A nanobody against a bacterial MoaD/ThiS family protein

The nanobody covers a largely hydrophobic patch of this bacterial MoaD/ThiS family protein, where strands and adjoining loops present valines and phenylalanines interspersed with histidines. All the structures and binding effects described here are computed, and none is measured at the bench.

Target sequence: MIRIIGHGILSRFACELEIDRPILLGELVERIGMSPDLVKDVVFVKGHFVIDGSTVIKDGDEIHLFLVMCGG

Starting nanobody: EVQLVESGGGLVQAGGSLRLSCAASGFISNILEDTWYRQAPGKEREWVAAIDSGGNTDYADSVKGRFTISRDNSKNTVYLQMNSLKPEDTAVYYCNVWVMYHDLRVTPYWGQGTQVTVSS

In silico complex, binder last:
């Protein structure tokens, strides 16, 4: 079970996902339906560090989503 | 390290107003989100309001229209303006801040809380 915690307006992406094998963050992002344009403005965090699309996500991982925008 | 100090709590009659402050000090980098929580005796901690790095705000239904969250980036301080206070708002109010550092570490910090008591 992967846990997604969306902060602020990203709370609409909050969910728990079953996986049978490790997957990349980029694949996870597609599964939760986040548009490529939105992804550019989102900081993804695992284990107190920012991660990217090539980061491997494993069963039990908790992913935090933060919106970070310049100029609104 | 970051230290958070809440202030502005106190005793107020129903219908009154209070303004809470959460001042951040220490080694502060990029603030991703500021959030206010509250906890009444015998109850679970409740999310109240949040403001993100872009200034977008969100509120719990129970406080919407009465509470306003704002941020002064020059002072690293977040405010919660509480109007039309009700006895049900009585709680310890906590500030939570998520900070991102230049080496991409992300850390949540919590204040010690400030008591708000609303008498009927």
């Amino acid at each position: 079970m992967i846990r997604i915690i969306g902060h602020g307006i990203l709370s609409r992406f909050a969910c728990e996902l079953e996986i049978d094998r490790p997957i990349l963050l980029g694949e996870l992002v597609e599964r939760i339906g986040m548009s490529p344009d939105l992804v550019k403005d989102v900081v993804f965090v695992k284990g107190h560090f920012v991660i990217d699309g090539s980061t491997v996500i494993k069963d039990g991982d908790e992913i935090h989503l933060f919106l970070v925008m310049c100029g609104g | 390290e970051v230290q958070l100090v809440e202030s502005g709590g106190g005793l107020v009659q129903a219908g009154g107003s209070l303004r809470l402050s959460c001042a951040a000090s220490g080694f502060i980098s990029n603030i991703l989100e500021d959030t206010w929580y509250r906890q009444a005796p015998g109850k679970e901690r409740e999310w109240v309001a949040a403001i993100d790095s872009g200034g977008n705000t969100d509120y719990a239904d129970s406080v919407k229209g009465r509470f306003t969250i704002s941020r002064d980036n020059s002072k690293n301080t977040v405010y919660l303006q509480m109007n039309s206070l009700k006895p049900e708002d009585t709680a310890v109010y906590y500030c939570n801040v998520w900070v991102m550092y230049h080496d991409l570490r992300v850390t949540p910090y919590w204040g010690q809380g400030t008591q708000v008591t609303v008498s009927s």

Numbering runs sequentially along each chain and follows no antibody scheme. In the starting model, CDR1 residues Leu32 and Glu33 rest on target Phe66, and Glu33 hydrogen-bonds to target His7 and the Gly8 backbone. From CDR2, Ser53 hydrogen-bonds to the backbone of target Leu67. In CDR3, Trp98 covers target His7, His64 and Phe66, while Met100 meets target Val43 and Val50. Further along, Leu104, Arg105 and Val106 lie against target Val50, Phe49 and Val45, respectively, and the backbones of Leu104 and Val106 pair with those of target Val50 and His48. This design is the current lead until a variant improves on it.

Round 1 tries Glu33Leu/Arg105Ile/Val106Ala, which is predicted to weaken binding greatly. The variant has no reliable pose, so only the old contacts can guide us. Leucine cannot make the hydrogen bonds from Glu33 to target His7 and Gly8, and alanine offers target Val45 less surface than valine does. Either loss could matter, as could the change beside target Phe49.

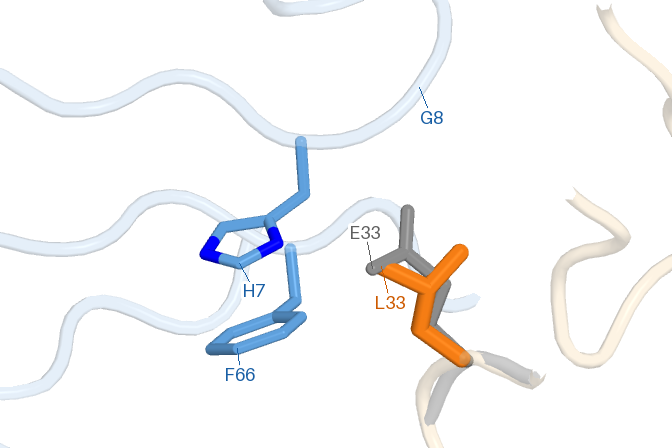
Glu33Leu is laid onto the earlier pose, with the old side chain gray, the new one orange, and target His7, Gly8 and Phe66 blue. The close-ups each come from a single predicted structure, whose polar contacts are dashed; the description keeps to bonds found in a majority of the models.

In round 2, Ser53Ile/Val106Trp is predicted to be severely damaging, and the nanobody again cannot be placed with confidence. Isoleucine lacks the hydroxyl that bonded to target Leu67, and tryptophan may be too bulky for the spot beside target Val45, where the two backbones come close.

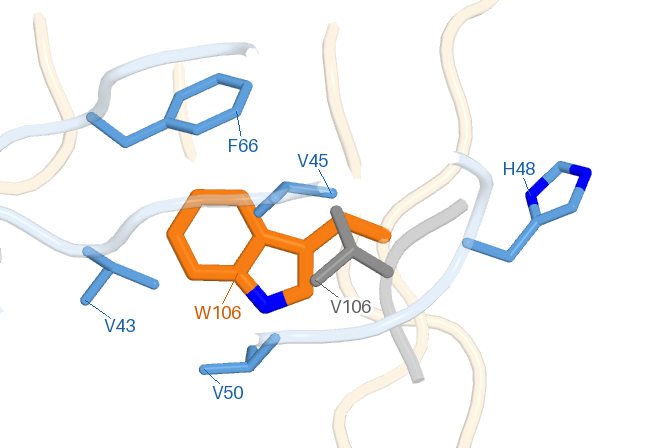
Val106Trp is shown with target Val43, Val45, His48, Val50 and Phe66.

Round 3 brings Asn56Thr/Asp58Tyr/Leu104Gly and is predicted to weaken binding, leaving the pose uncertain. Asn56 and Asp58 had little or no hold on the target, whereas Leu104 lay against target Val50. Glycine removes that side chain and may loosen the paired backbone, a plausible cause that is not tested alone.

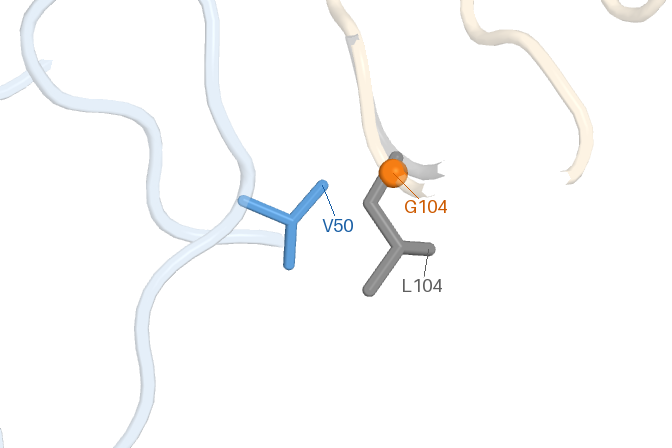
Leu104Gly appears beside target Val50.

For Glu33Asn/Met100Phe/Leu104Trp, in round 4, the prediction is much weaker binding. No dependable complex emerges. Asparagine shortens and neutralizes the side chain that reached target His7, while two large aromatics replace more adaptable side chains around target Val50 and may crowd each other.

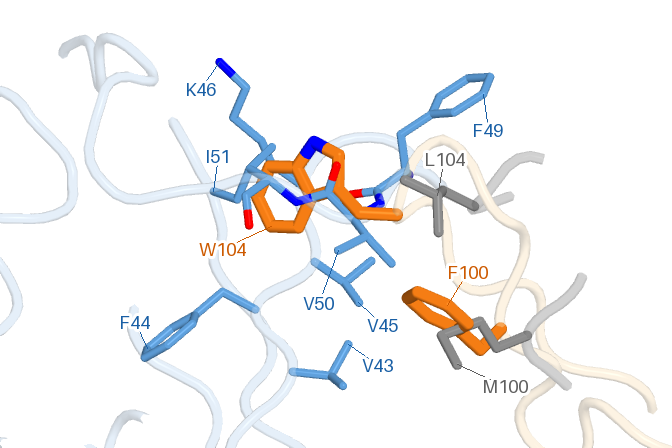
Leu104Trp and Met100Phe are overlaid on the earlier pose near target Val43, Val45, Phe49 and Val50.

Round 5 tests Asn30Phe/Ser53Ala, a pair predicted to be advantageous. Asn30, in CDR1, had no lasting contact, but Phe30 settles against target Val68, and binder Leu32 picks up target Val43. Ala53 gives up the hydrogen bond to target Leu67 and only grazes that residue. The added nonpolar packing seems to outweigh the lost bond, and both substitutions enter the current lead.

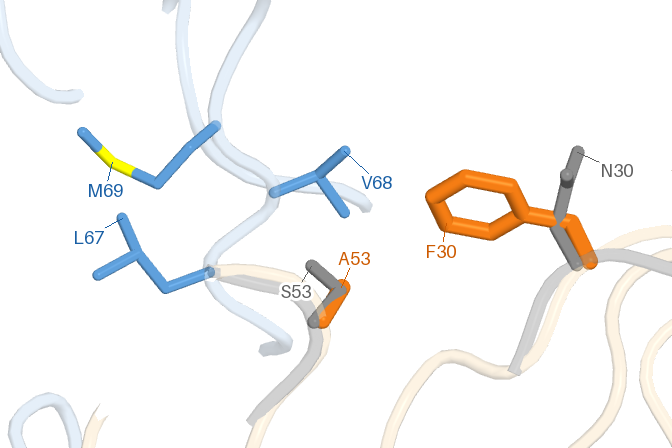
Ser53Ala and Asn30Phe are drawn with target Leu67, Val68 and Met69.

Phe30Leu/Trp98Phe follows in round 6 and is predicted to weaken binding sharply. Leu30 hardly reaches target Val68, and Phe98 keeps target His7 and Phe66 but loses His64. Binder Leu32 also comes away from target Val43. Both new side chains are still hydrophobic, which suggests that size matters at one or both positions.

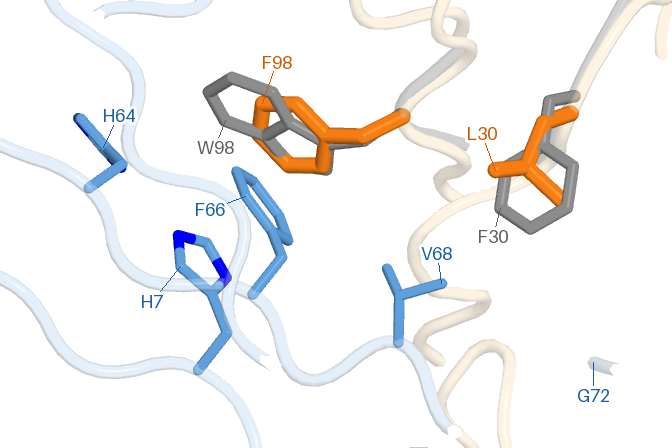
Trp98Phe and Phe30Leu appear with target His7, His64, Phe66 and Val68.

In round 7, Glu33Ile/Asp103Phe/Val106Thr is predicted to be highly damaging, and there is no trustworthy pose to inspect. Isoleucine cannot hydrogen-bond to target His7 as Glu33 did, and threonine puts a hydroxyl on the side chain that packed against target Val45. Asp103 only brushed target Phe49, so its share is hard to judge.

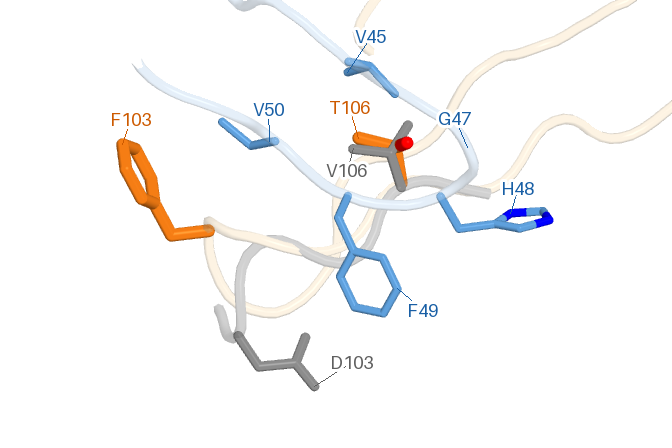
Val106Thr and Asp103Phe are shown near target Val45, His48, Phe49 and Val50.

Round 8 makes two CDR2 substitutions, Gly54Val/Asp58Phe, and is predicted to strengthen binding. Where Gly54 merely skimmed target Met69, Val54 fits against Val68, Met69 and Cys70. Phe58 reaches target Gly8 and Ile9, replacing an aspartate with no stable partner. Elsewhere, binder Val106 gains a hydrogen bond to target His48, and binder Leu32 loses target Val43. Each substitution covers additional nonpolar surface, so both may contribute, and both are carried forward.

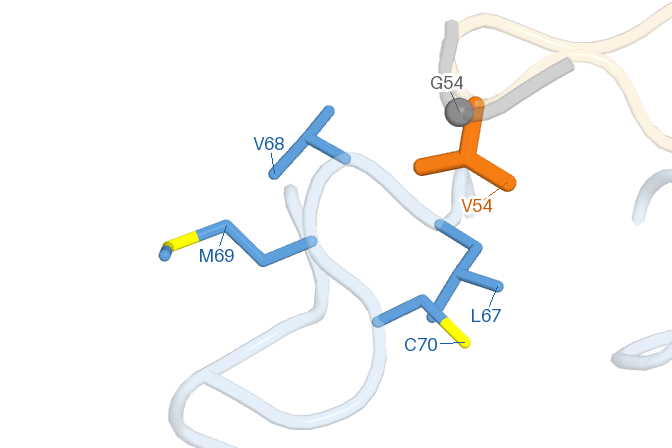
Gly54Val is drawn beside target Leu67, Val68, Met69 and Cys70.

With Asn56Leu/Arg105Lys/Thr107Ile, round 9 is predicted to be advantageous. The contacts do not explain why. Leu56 is as marginal against target Leu67 as the asparagine was, Lys105 lies on target Phe49 as the arginine did, and position 107 still has no consistent contact. All three substitutions join the current lead.

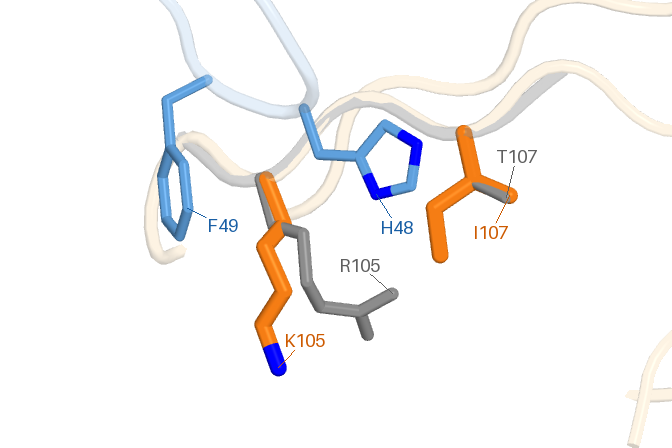
Arg105Lys and Thr107Ile are shown with target His48 and Phe49.

Round 10 introduces Glu33Asp/Asp103Glu/Leu104Trp, which is predicted to weaken binding. Asp33 preserves the contacts with target His7 and Phe66, and Glu103 stays peripheral. Trp104 keeps its backbone bond to target Val50 but packs against Phe49 instead, while binder Lys105 loses Phe49 and binder Met100 loses target Val43. The large ring may be disturbing its CDR3 neighbors, although a cost from the shorter acid cannot be excluded.

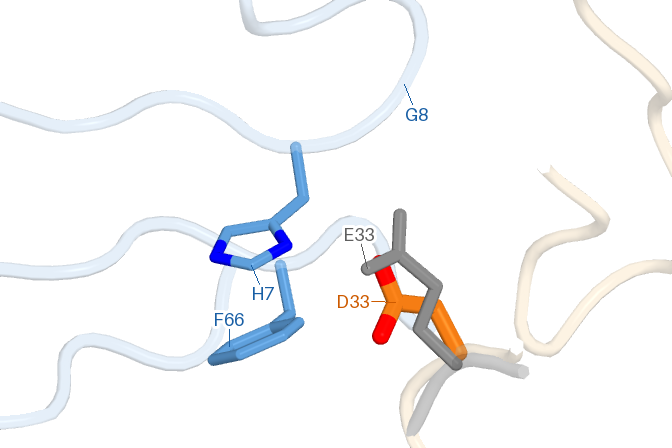
Glu33Asp appears with target His7, Gly8 and Phe66.

In round 11, Leu32Pro/Leu104Phe/Lys105Arg is predicted to be very damaging. All three positions keep their target partners, Phe66, Val50 and Phe49, but the surroundings change. Binder Glu33 trades packing on target Phe66 for a bond to the Gly8 backbone, and binder Ala53 and Val54 leave target Val68, as binder Met100 gains both Phe66 and Val68. Proline may distort CDR1, since it restricts the backbone and lacks an amide hydrogen.

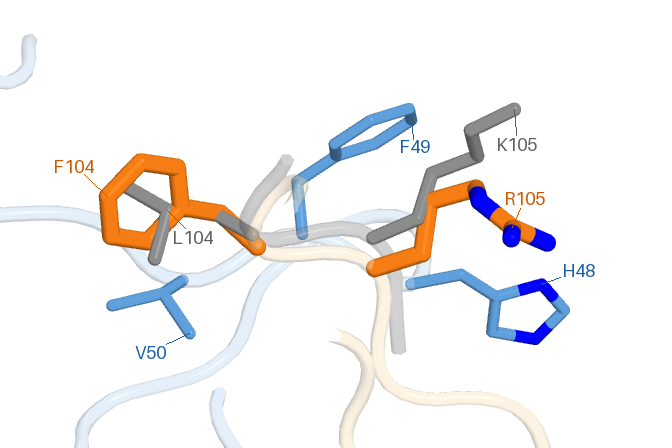
Leu104Phe and Lys105Arg are drawn with target His48, Phe49 and Val50.

Phe58Trp/Lys105Met, in round 12, is predicted to weaken binding. Trp58 covers the same target residues as phenylalanine, Gly8 and Ile9, so the larger ring finds no new partner. Met105 leaves target Phe49 and only brushes His48. Binder Val54 also loses target Cys70, and binder Leu104 no longer packs against target Val50, suggesting a looser fit in both loops.

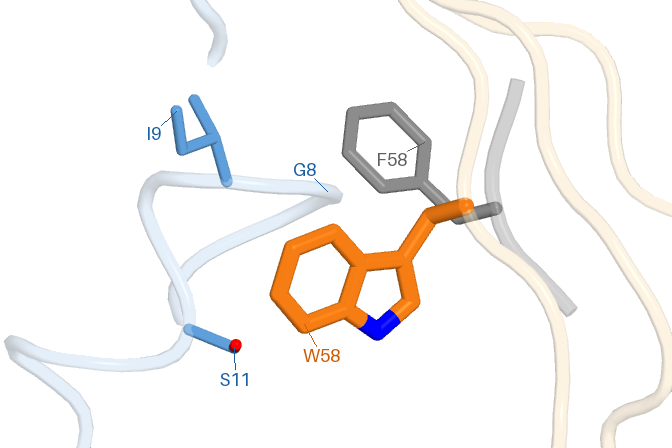
Phe58Trp is shown near target Gly8, Ile9 and Ser11.

Round 13 tries Leu56Gly/Lys105Arg, which is predicted to be tolerated, with essentially no change, so the current lead stands. Gly56 gives up only a faint contact with target Leu67, and Arg105 rests on target Phe49 just as lysine does. Unless two effects cancel, the side chain at 56 matters little and either basic residue serves at 105.

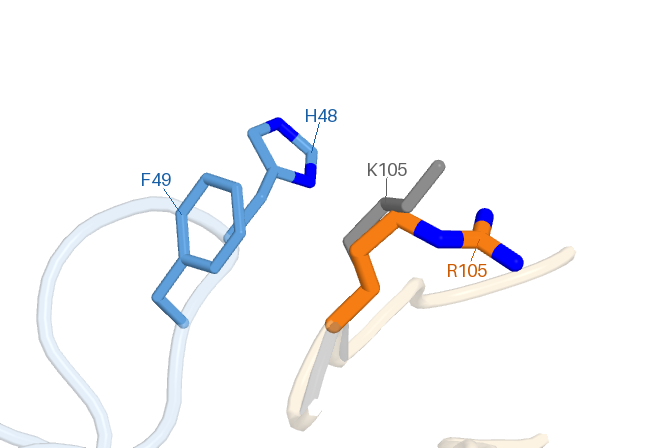
Lys105Arg appears beside target His48 and Phe49.

Next, in round 14, Leu56Ile/Met100Leu is predicted to be damaging. Ile56 makes no lasting contact. Leu100 loses target Val43 and scarcely meets Val50, and binder Leu104 and Lys105 lose their packing on target Val50 and Phe49. Because position 56 appears to accept even glycine, the likelier cause is at 100, where branched leucine may lack the reach and flexibility of methionine.

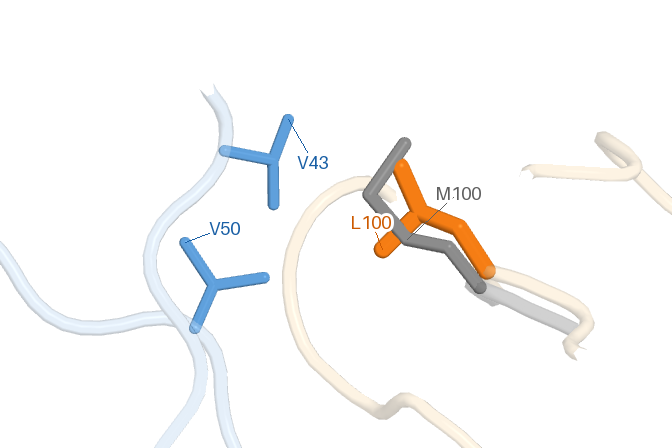
Met100Leu is drawn with target Val43 and Val50.

Round 15 combines Leu104Ile/Val106Tyr and is predicted to weaken binding substantially. Both backbone pairings survive, but Ile104 stops packing against target Val50, while Tyr106 spreads over target Val43, Val45, Val50 and Phe66. The nanobody shifts: its Pro108 meets target His48, its Glu33 leaves target Phe66, and its Ala53 and Val54 leave target Val68. The tyrosine seems to win local contacts at the expense of the wider fit.

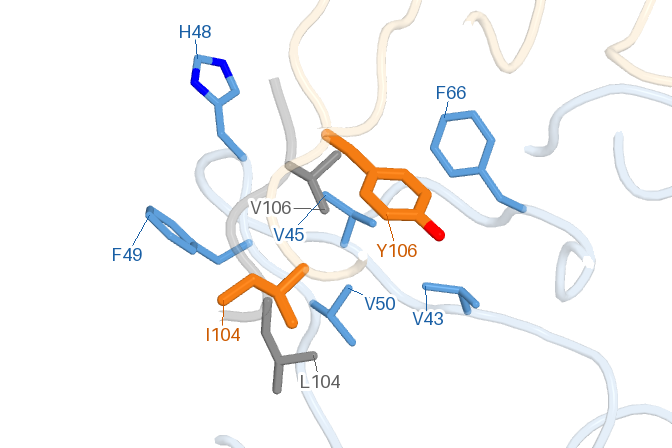
Val106Tyr and Leu104Ile are shown among target Val43, Val45, His48, Phe49, Val50 and Phe66.

In round 16, Leu32Phe/Val106Gly is predicted to be severely damaging. Phe32 extends from target Phe66 to Val43, Val45 and Val68, and binder Pro108 gains target His48. Gly106 keeps its backbone bond but has no side chain for Val45, and binder Val54 and Met100 lose target Val68 and Val43, respectively. The new ring may displace those neighbors, or simply fail to make up for the missing valine.

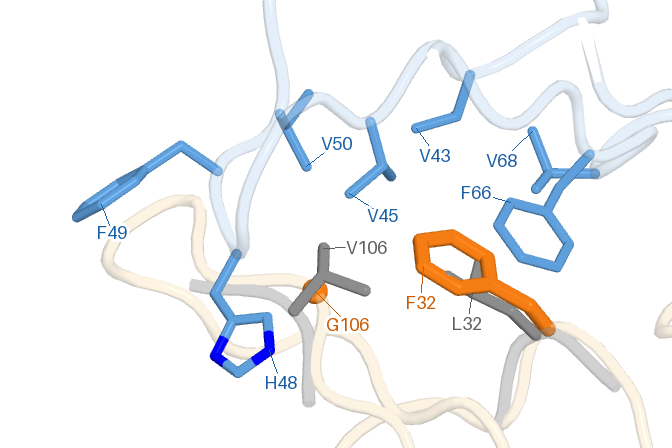
Leu32Phe and Val106Gly appear with target Val43, Val45, His48, Phe66 and Val68.

Round 17 tests Leu32Gln/Asp52Tyr, for which predicted binding is far weaker. The model settles on no convincing pose. Glutamine brings a polar amide to the position that lay on target Phe66, and tyrosine adds bulk where Asp52 lightly touched target Leu67. Either could unseat the nanobody.

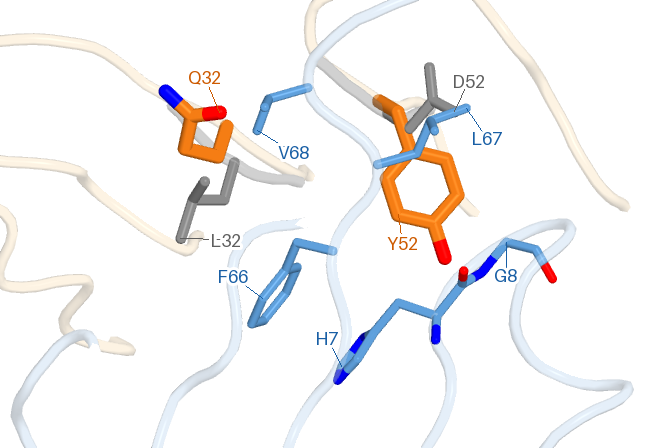
Leu32Gln and Asp52Tyr are superimposed on the earlier pose near target His7, Gly8, Phe66, Leu67 and Val68.

The best design overall is the one from round 9, carrying Asn30Phe/Ser53Ala/Gly54Val/Asn56Leu/Asp58Phe/Arg105Lys/Thr107Ile. Its interface is modelled with confidence, and it is predicted to bind far better than the starting nanobody.

Final nanobody: EVQLVESGGGLVQAGGSLRLSCAASGFISFILEDTWYRQAPGKEREWVAAIDAVGLTFYADSVKGRFTISRDNSKNTVYLQMNSLKPEDTAVYYCNVWVMYHDLKVIPYWGQGTQVTVSS

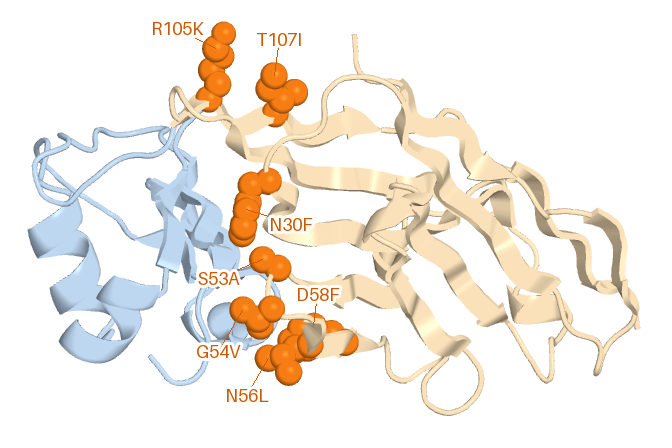
The whole final complex shows the target in pale blue and the nanobody in pale orange, with side chains that differ from the start as orange spheres.

On this target, the predictions favor keeping the center of the interface and extending nonpolar contact at its edge. The center calls for a medium-sized aliphatic residue at binder position 32 against target Phe66, glutamate at 33 to bond with target His7, and tryptophan at 98 to span target His7, His64 and Phe66. Flexible Met100 suits target Val43 and Val50. Leu104 and Val106 supply modest hydrophobic side chains along the paired backbone, with lysine or arginine between them to lie on target Phe49.

At the edge, the favored residues are small nonpolar ones at binder positions 53 and 54, against the target stretch from Val68 to Cys70, and phenylalanine at 58, over target Gly8 and Ile9. Binder Phe30 arrives in a favorable pair, although its contact with target Val68 is not among those of the final model. Positions 56 and 107 have little direct role.

Since every round changes several residues, these preferences are inferences. With that caution, the predictions argue against removing the hydrogen-bonding group at 33, putting proline or a polar residue at 32, shortening the side chains at 98 and 100, and placing either glycine or a large aromatic at 104 or 106. They favor added bulk where it reaches uncovered hydrophobic surface and leaves the central contacts in place.